Interviewer: The target is acylphosphatase from Vagococcus acidifermentans: MPDFPETELIAKRLIFSGNVQGVGFRQQFSLIAKKVGVTGWVRNLPDGRVESLVQGTEEKIAFLISYMQQQKRLFIRDVAEEQRDVSSELSHFSILY

The starting antibody Fv, numbered sequentially along each chain, is: VH: QVQLVQSGAEVKKPGSSVKVSCKASGGSILVYKISWVRQAPGQGLEWMGWINLFDDKTNYAQKFQGRVIITADESSNTAYMELNSLKSEDTAVYYCAKTTPIPTRLRGTRYYDIINIWGQGTMVTVSS VL: DIVLTQTPLSLPVSLGDQASISCRSSQSLLDSNGDTNLHWYLQKPGQSPKLLIYKVSNRLSGVPDRFSGSGSGTDFTLKISRVEAEDLGVYFCSQTDEGGRVTFGAGTKLELK

In silico complex, binder last:
Amino acid sequence: MPDFPETELIAKRLIFSGNVQGVGFRQQFSLIAKKVGVTGWVRNLPDGRVESLVQGTEEKIAFLISYMQQQKRLFIRDVAEEQRDVSSELSHFSILY
Amino acid sequence: QVQLVQSGAEVKKPGSSVKVSCKASGGSILVYKISWVRQAPGQGLEWMGWINLFDDKTNYAQKFQGRVIITADESSNTAYMELNSLKSEDTAVYYCAKTTPIPTRLRGTRYYDIINIWGQGTMVTVSS
Amino acid sequence: DIVLTQTPLSLPVSLGDQASISCRSSQSLLDSNGDTNLHWYLQKPGQSPKLLIYKVSNRLSGVPDRFSGSGSGTDFTLKISRVEAEDLGVYFCSQTDEGGRVTFGAGTKLELK
């Protein structure tokens, strides 16, 4: 529950709503993901939201989301999470345009 | 499983400083905050502050602002708390604790930091 | 800073009693997202504190269902339906504000009569 003892890889699709485009979100998200060892990608959606596919341990993914939510210059109103299958093809983290 | 192991008890004189270490095992301190909480004999818990090693940001309780320095070292997976200008009222057990982001399950996901796993404590005695 | 006031400071009980511990905050703990970050810890004699209940009412895995938390706004309660010997110790409420700052109540000592 509050403790993440498992080291198992999981994957999630994330949708961030709020004031999340044009504020350096993708660059910061990618930087953090790379440093903590989360793989996948992040991109802007045409409707103003940000979409990401993240793969890593649950603790690393939770840290990434929580850290972004704590950034004062970003206004993240909501984060939708959907389980996805782990893929061995996700070996790095990219910004998609 | 994360375990936090603290350095041993210390006896200090008034006016000196103490630096307590907190070594984490079973997980990297990069992906959570380390809090420091003290407890004087027979007294309650006082939060002193935390460090987020990822960005080296700290947050100190107002009472300790200017006297406490919290640091961490990624290579040794160790956090430190230094308390300066010690007085007899600083005699206490000093705990480090893992602060873990926890998701809400009631609506769109938001993560909240909660102090969960505690070290064994370090007794610091300040006496002349 | 947010002040948490616990009552009573000492709660003598017999084993099998129901126990109720109050925590009152100096201001509403309802945050801008509609969540309440009030938590309960137990510190048994000679041990470090341990988390029992987070966000008002969520029991940590392994915590017996005789423990329940409730409340909102400024008033919160921890209840133990039937006290067992292992439940004795000092109970602390705690809050984390939106800036990440933490405060604790003074504690309630649950002890045998």
């Amino acid at each position: 529950m509050p403790d993440f003892p498992e080291t198992e890889l999981i994957a999630k699709r994330l949708i961030f709503s709020g004031n999340v485009q044009g504020v350096g979100f993708r660059q910061q998200f990618s930087l953090i993901a790379k440093k903590v060892g989360v793989t996948g990608w992040v991109r802007n959606l045409p409707d103003g939201r940000v979409e990401s596919l993240v793969q890593g341990t649950e603790e690393k993914i939770a840290f990434l989301i929580s850290y972004m939510q704590q950034q004062k210059r970003l206004f993240i109103r909501d984060v939708a999470e959907e389980q996805r299958d782990v893929s061995s093809e996700l070996s790095h983290f990219s910004i998609l345009y | 499983q994360v375990q936090l192991v603290q350095s041993g008890a210390e006896v200090k004189k008034p006016g000196s400083s103490v630096k307590v270490s907190c070594k984490a095992s079973g997980g990297s301190i990069l992906v959570y905050k380390i809090s420091w909480v003290r407890q004087a004999p027979g007294q309650g818990l006082e939060w002193m502050g935390w460090i987020n090693l990822f960005d080296d940001k700290t947050n100190y309780a107002q009472k300790f602002q200017g006297r406490v320095i919290i640091t961490a070292d990624e290579s040794s997976n160790t956090a430190y708390m230094e308390l300066n200008s010690l007085k007899s009222e600083d005699t206490a057990v000093y705990y480090c604790a893992k602060t873990t982001p926890i998701p809400t399950r009631l609506r769109g996901t938001r993560y909240y930091d909660i102090i969960n796993i505690w070290g064994q404590g370090t007794m610091v005695t300040v006496s002349s | 800073d947010i002040v948490l006031t616990q009552t009573p400071l000492s709660l003598p009980v017999s084993l099998g009693d129901q126990a109720s511990i109050s925590c009152r905050s100096s201001q509403s703990l309802l945050d801008s997202n509609g969540d309440t970050n009030l938590h309960w810890y137990l510190q048994k004699p000679g041990q470090s504190p341990k988390l029992l209940i987070y966000k008002v009412s969520n029991r940590l895995s392994g915590v017996p269902d005789r423990f329940s938390g409730s409340g909102s706004g400024t008033d919160f309660t921890l209840k133990i339906s039937r006290v067992e010997a292992e439940d004795l110790g000092v109970y602390f409420c705690s809050q984390t504000d939106e800036g990440g700052r933490v405060t604790f109540g003074a504690g309630t000592k649950l002890e045998l009569k």

Designer: All structures and binding effects here are computed predictions, not measurements.

Interviewer: What does heavy-chain V31M + I102L + T109Y do?

Designer: It is predicted to weaken binding, so the start remains the working design. Heavy-chain Met31 adds target Lys60, while Leu102 trades target Pro2 for Met1. Heavy-chain Tyr109 rests against target Ala62 and Ile65 but loses threonine's backbone hydrogen bonds to target Gln69 and Val79, a possible cost.

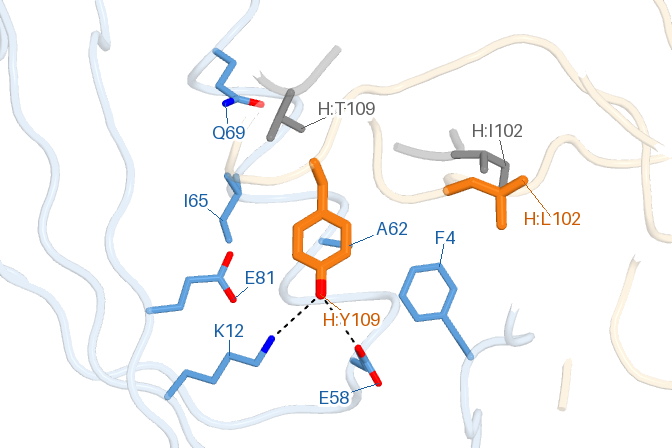
Heavy-chain T109Y + I102L near target Phe4, Ala62, Ile65 and Gln69, with the old binder overlaid on the new pose, old side chains gray, new ones orange and target residues blue. Throughout, dashed lines are the polar contacts of just the one model drawn; the text counts only contacts that most of the models share.

Interviewer: And heavy-chain N52L + P101I + D113E?

Designer: That gives a better predicted binder, which becomes the working design. Heavy-chain Leu52 settles against target Phe63, which asparagine only grazes, and heavy-chain Ile101 reaches the same ring. The longer heavy-chain Glu113 hydrogen-bonds to target Ser66 as well as Gln70. Both nonpolar coverage and polar reach may contribute.

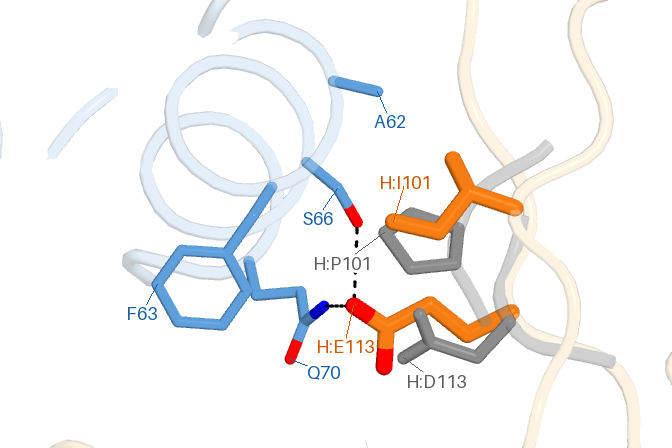
Heavy-chain P101I + D113E with target Ala62, Phe63, Ser66 and Gln70.

Interviewer: How about heavy-chain V31L + light-chain G100F?

Designer: The pair is predicted to strengthen binding greatly and is carried forward. Where valine meets target Glu59 and Phe63, heavy-chain Leu31 also reaches target Val36 and Lys60, plausibly filling this helical patch better. Light-chain Phe100 lies against target Gln70, where glycine has no lasting contact. This step cannot divide the credit.

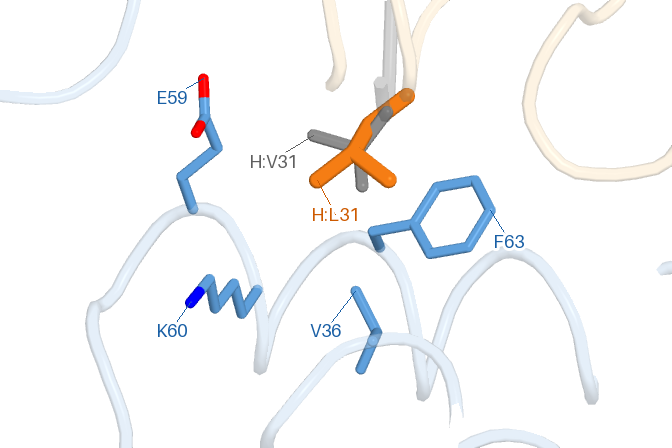
Heavy-chain V31L with target Val36, Glu59, Lys60 and Phe63.

Interviewer: What comes of heavy-chain R110H + light-chain S32D?

Designer: Predicted binding is essentially unchanged, and neither substitution is kept. Heavy-chain Arg110 hydrogen-bonds to the target backbone at Ile76 and Arg77; histidine keeps the latter and engages target Gln69, perhaps an even exchange. Light-chain position 32 stays disengaged.

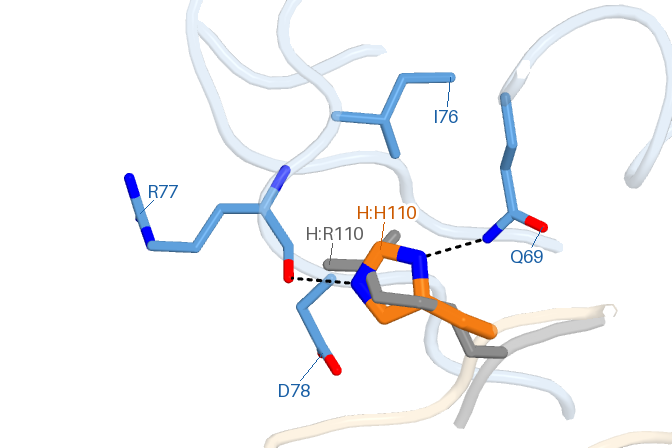
Heavy-chain R110H with target Gln69, Ile76, Arg77 and Asp78.

Interviewer: What about heavy-chain L31V + Y32S + L52D?

Designer: This is a far poorer predicted binder and is dropped. Heavy-chain Val31 loses target Lys60, Ser32 gives up tyrosine's hydrogen bond and packing with target Glu59, and Asp52 leaves target Phe63 and Tyr67. The antibody also shifts. A carboxylate probably suits those aromatic rings poorly.

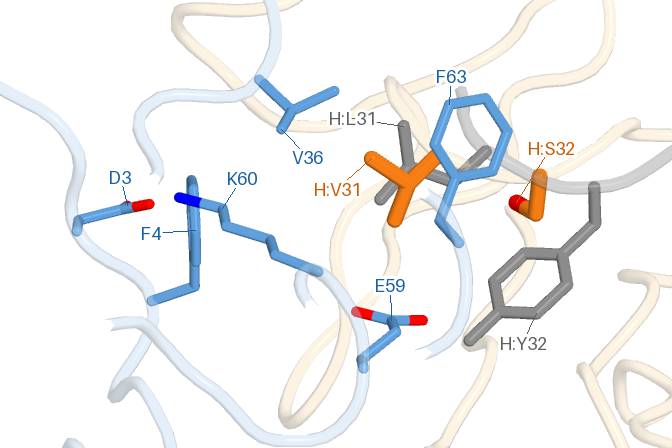
Heavy-chain L31V + Y32S with target Val36, Glu59, Lys60 and Phe63.

Interviewer: How does light-chain D31N + N33Y + G99D fare?

Designer: It is predicted to strengthen binding, and all three substitutions join the working design. Light-chain Tyr33 leans on target Phe75, which asparagine only brushes. Light-chain Asp99 forms a salt bridge with target Lys72 where glycine has no partner. These seem likelier contributors than light-chain position 31, which makes no stable contact either way.

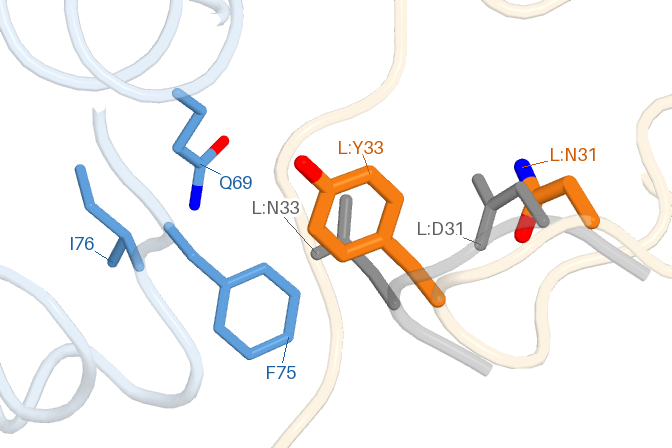
Light-chain N33Y + D31N with target Gln69, Phe75 and Ile76.

Interviewer: And heavy-chain Y32Q + E113D?

Designer: Predicted binding weakens, so the working design stands. Heavy-chain Gln32 preserves the hydrogen bond to target Glu59 but not tyrosine's packing. Heavy-chain Asp113 holds target Gln70 and loses Ser66, presumably because it is shorter. The pose moves too.

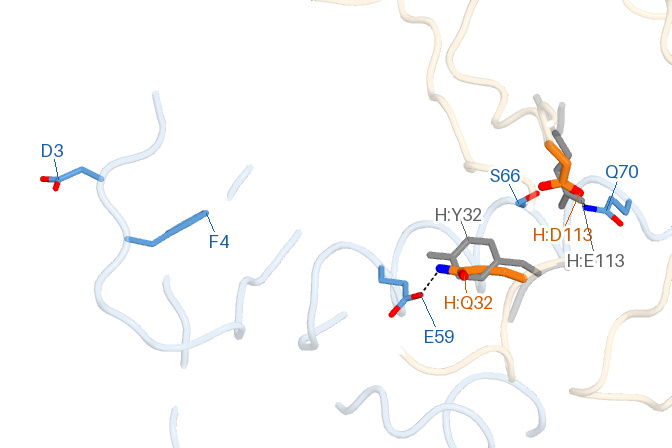
Heavy-chain E113D + Y32Q with target Glu59, Ser66 and Gln70.

Interviewer: What happens with heavy-chain L52V + Y111W + light-chain L60I?

Designer: They are predicted to weaken binding sharply and are discarded. Heavy-chain Val52 loses target Tyr67 and scarcely reaches Phe63. Heavy-chain Trp111 still covers target Ala62 and Ile65, but loses target Ser66 and the hydrogen bond to Glu81, which may need tyrosine's hydroxyl. Light-chain Ile60 lets go of target Met1.

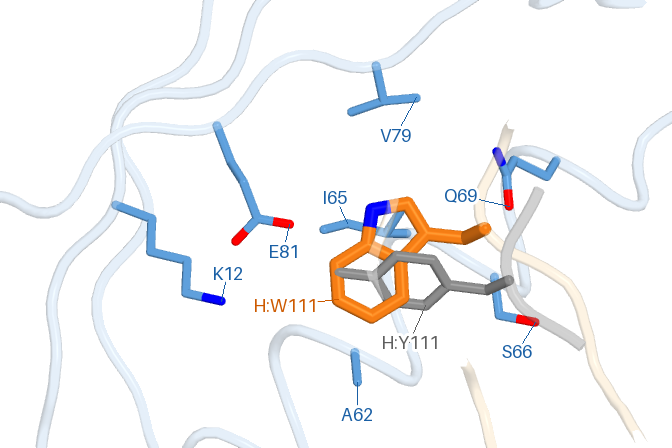
Heavy-chain Y111W with target Ala62, Ile65, Ser66, Gln69 and Glu81.

Interviewer: What about heavy-chain L31V + Y32H + light-chain D99Y?

Designer: The result is a poorer predicted binder, so nothing carries over. Heavy-chain Val31 retains only target Phe63, and heavy-chain His32 loses the hydrogen bond to target Glu59. Uncharged light-chain Tyr99 cannot replace the salt bridge to target Lys72. Any of these losses could matter.

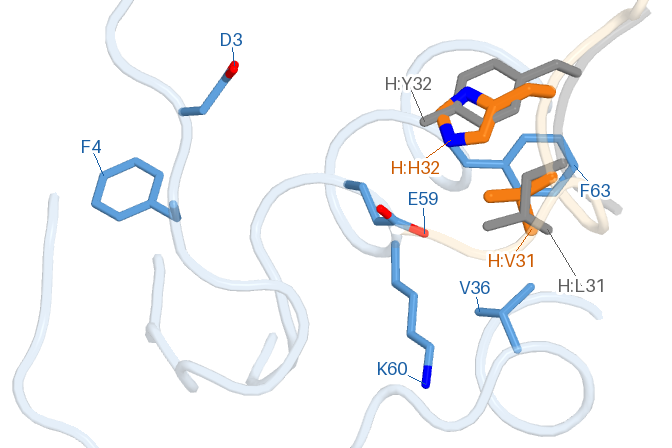
Heavy-chain L31V + Y32H with target Val36, Glu59, Lys60 and Phe63.

Interviewer: And heavy-chain Y32N + K33H + light-chain S61Y?

Designer: This step is predicted to weaken binding and is set aside. Heavy-chain Asn32 and His33 lose their predecessors' hydrogen bonds to target Glu59 and Gln70, respectively, perhaps for lack of reach. Light-chain position 61 only skims target Met1, whether serine or tyrosine.

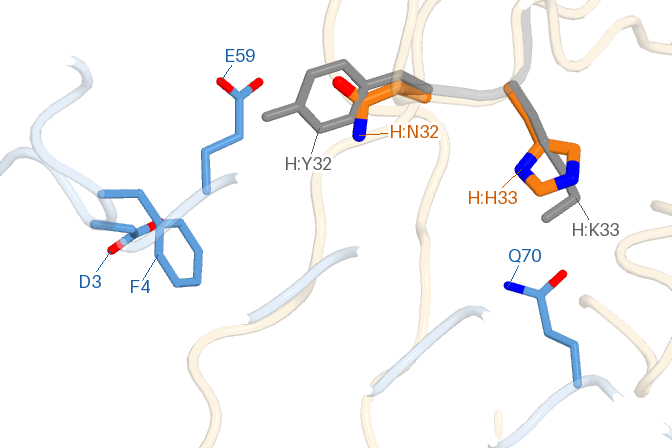
Heavy-chain Y32N + K33H with target Asp3, Phe4, Glu59 and Gln70.

Interviewer: How does heavy-chain L31D + G108N + R110S compare?

Designer: It is a much poorer predicted binder and is not kept. Heavy-chain Asp31 gains a salt bridge to target Lys60 but stops packing against target Glu59, whose like charge may repel it. Heavy-chain Asn108 loses glycine's backbone hydrogen bond to target Asp78, Ser110 loses arginine's current hold on target Gln69, and the antibody repositions.

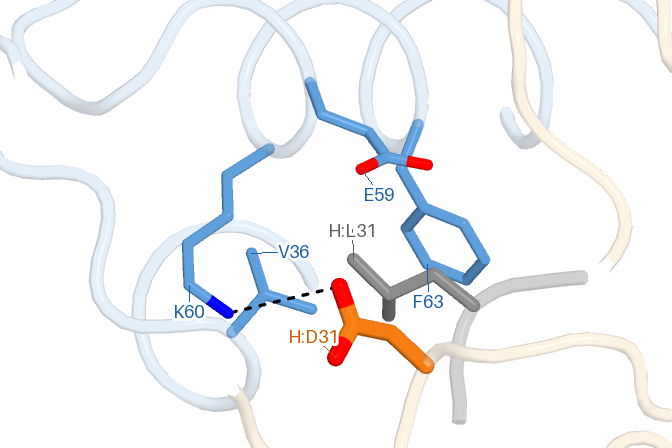
Heavy-chain L31D with target Val36, Glu59, Lys60 and Phe63.

Interviewer: What does heavy-chain L31I + R110N give?

Designer: A poorer predicted binder, leaving the working design unchanged. Heavy-chain Asn110 hydrogen-bonds to target Gln69, Glu81 and the Val79 backbone, where arginine engages just Gln69. However, heavy-chain Tyr111 loses its backbone bond to target Gln69, and heavy-chain Ile31 loses target Val36 and Lys60. Isoleucine matches leucine in size, so branching may matter.

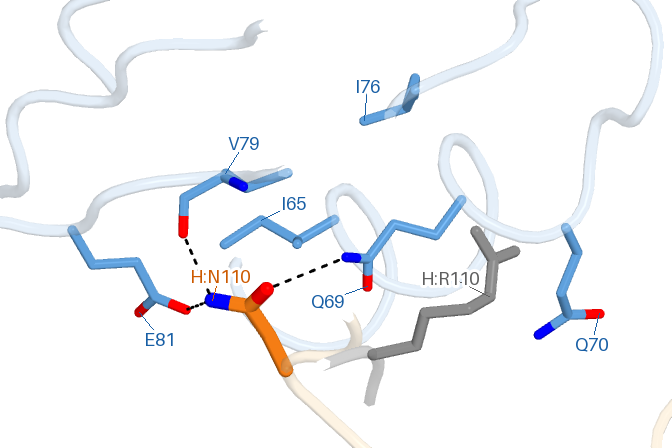
Heavy-chain R110N with target Ile65, Gln69, Val79 and Glu81.

Interviewer: And heavy-chain L52W + G108D + light-chain L60F?

Designer: Together they are predicted to weaken binding, and none stays. Heavy-chain Trp52 keeps target Phe63 and Tyr67 and adds Gln70. Heavy-chain Asp108 replaces a backbone hydrogen bond to target Asp78 with a nearby negative charge, which is probably repulsive. Light-chain Phe60 loses target Met1.

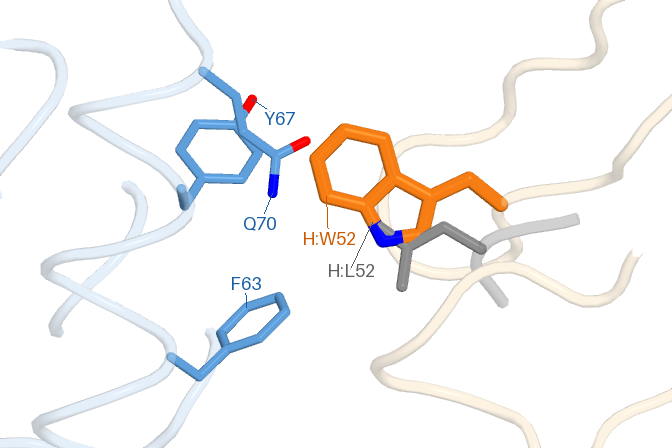
Heavy-chain L52W with target Phe63, Tyr67 and Gln70.

Interviewer: What about light-chain L60F + F100S?

Designer: Predicted binding stays about level, so the working design is retained. Light-chain Phe60 loses target Met1 and Ser100 hardly meets target Gln70, while light-chain Tyr33 picks up target Ile76. This suggests, without isolating it, that heavy-chain Leu31 matters more than light-chain Phe100 in their shared gain.

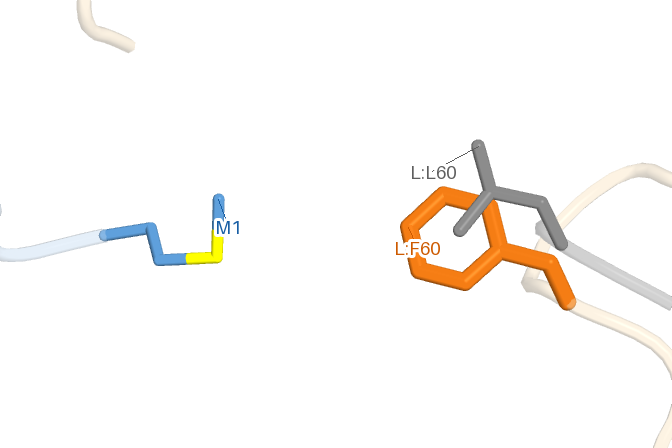
Light-chain L60F with target Met1.

Interviewer: How does heavy-chain Y32L + I101T + light-chain Y33H fare?

Designer: It is predicted to weaken binding greatly and is not adopted. Heavy-chain Leu32 cannot reproduce tyrosine's hydrogen bond to target Glu59. Heavy-chain Ile101 fits against target Phe4, Ala62, Phe63 and Ser66, whereas the smaller, polar threonine only grazes Ala62 and Ser66. The pose changes, though light-chain His33 still meets target Phe75, so the heavy-chain losses seem the likelier cause.

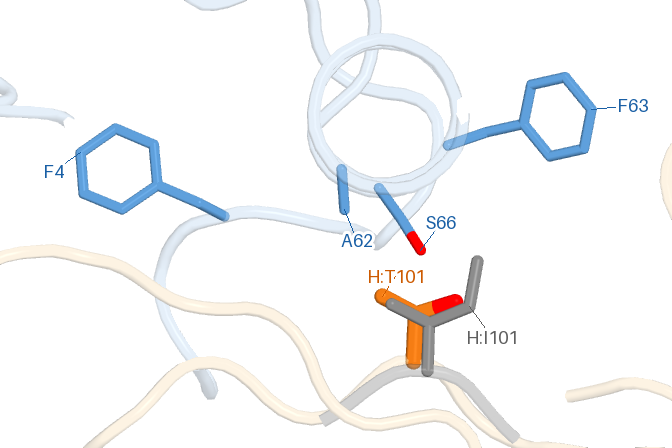
Heavy-chain I101T with target Phe4, Ala62, Phe63 and Ser66.

Interviewer: Which design is best overall?

Designer: The one carrying heavy-chain V31L + N52L + P101I + D113E and light-chain D31N + N33Y + G99D + G100F. It is a far better predicted binder than the start, with a confidently modelled interface.

Its sequence is: VH: QVQLVQSGAEVKKPGSSVKVSCKASGGSILLYKISWVRQAPGQGLEWMGWILLFDDKTNYAQKFQGRVIITADESSNTAYMELNSLKSEDTAVYYCAKTTIIPTRLRGTRYYEIINIWGQGTMVTVSS VL: DIVLTQTPLSLPVSLGDQASISCRSSQSLLNSYGDTNLHWYLQKPGQSPKLLIYKVSNRLSGVPDRFSGSGSGTDFTLKISRVEAEDLGVYFCSQTDEDFRVTFGAGTKLELK

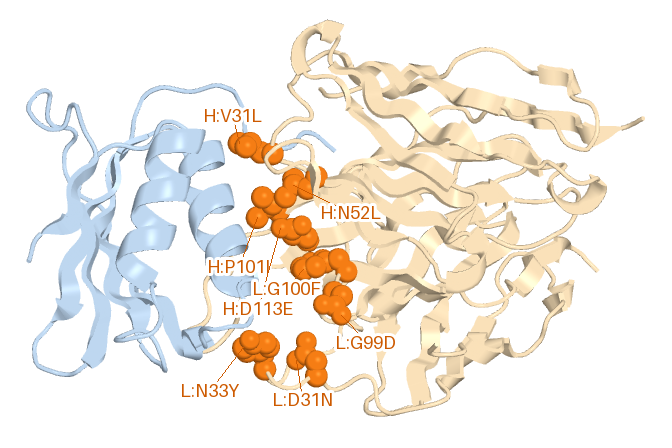
The whole final complex, with the target pale blue, the binder pale orange and side chains that differ from the start as orange spheres.

Interviewer: What does this target want from a binder?

Designer: Because substitutions come in groups, individual preferences are inferences. The predictions favor a nonpolar cluster around target Phe63: heavy-chain Leu31, Leu52 and Ile101, alongside the unvaried Phe54. They also favor heavy-chain tyrosines at 32 and 111, which combine packing with hydrogen bonds to target Glu59 and Glu81.

Around that core, they favor long polar side chains, with heavy-chain Lys33 reaching target Gln70 and heavy-chain Glu113 reaching target Ser66 and Gln70. Light-chain Asp99 complements target Lys72, and light-chain Tyr33 offers a ring to target Phe75. Light-chain positions 60 and 100 appear more tolerant.

The predictions argue against shrinking the core side chains or making them polar, shortening the hydrogen-bonding ones, and replacing heavy-chain Gly108, particularly with an acid beside target Asp78. Extra bulk or a new contact is no guarantee: the favored designs add interactions while keeping the helical face well covered.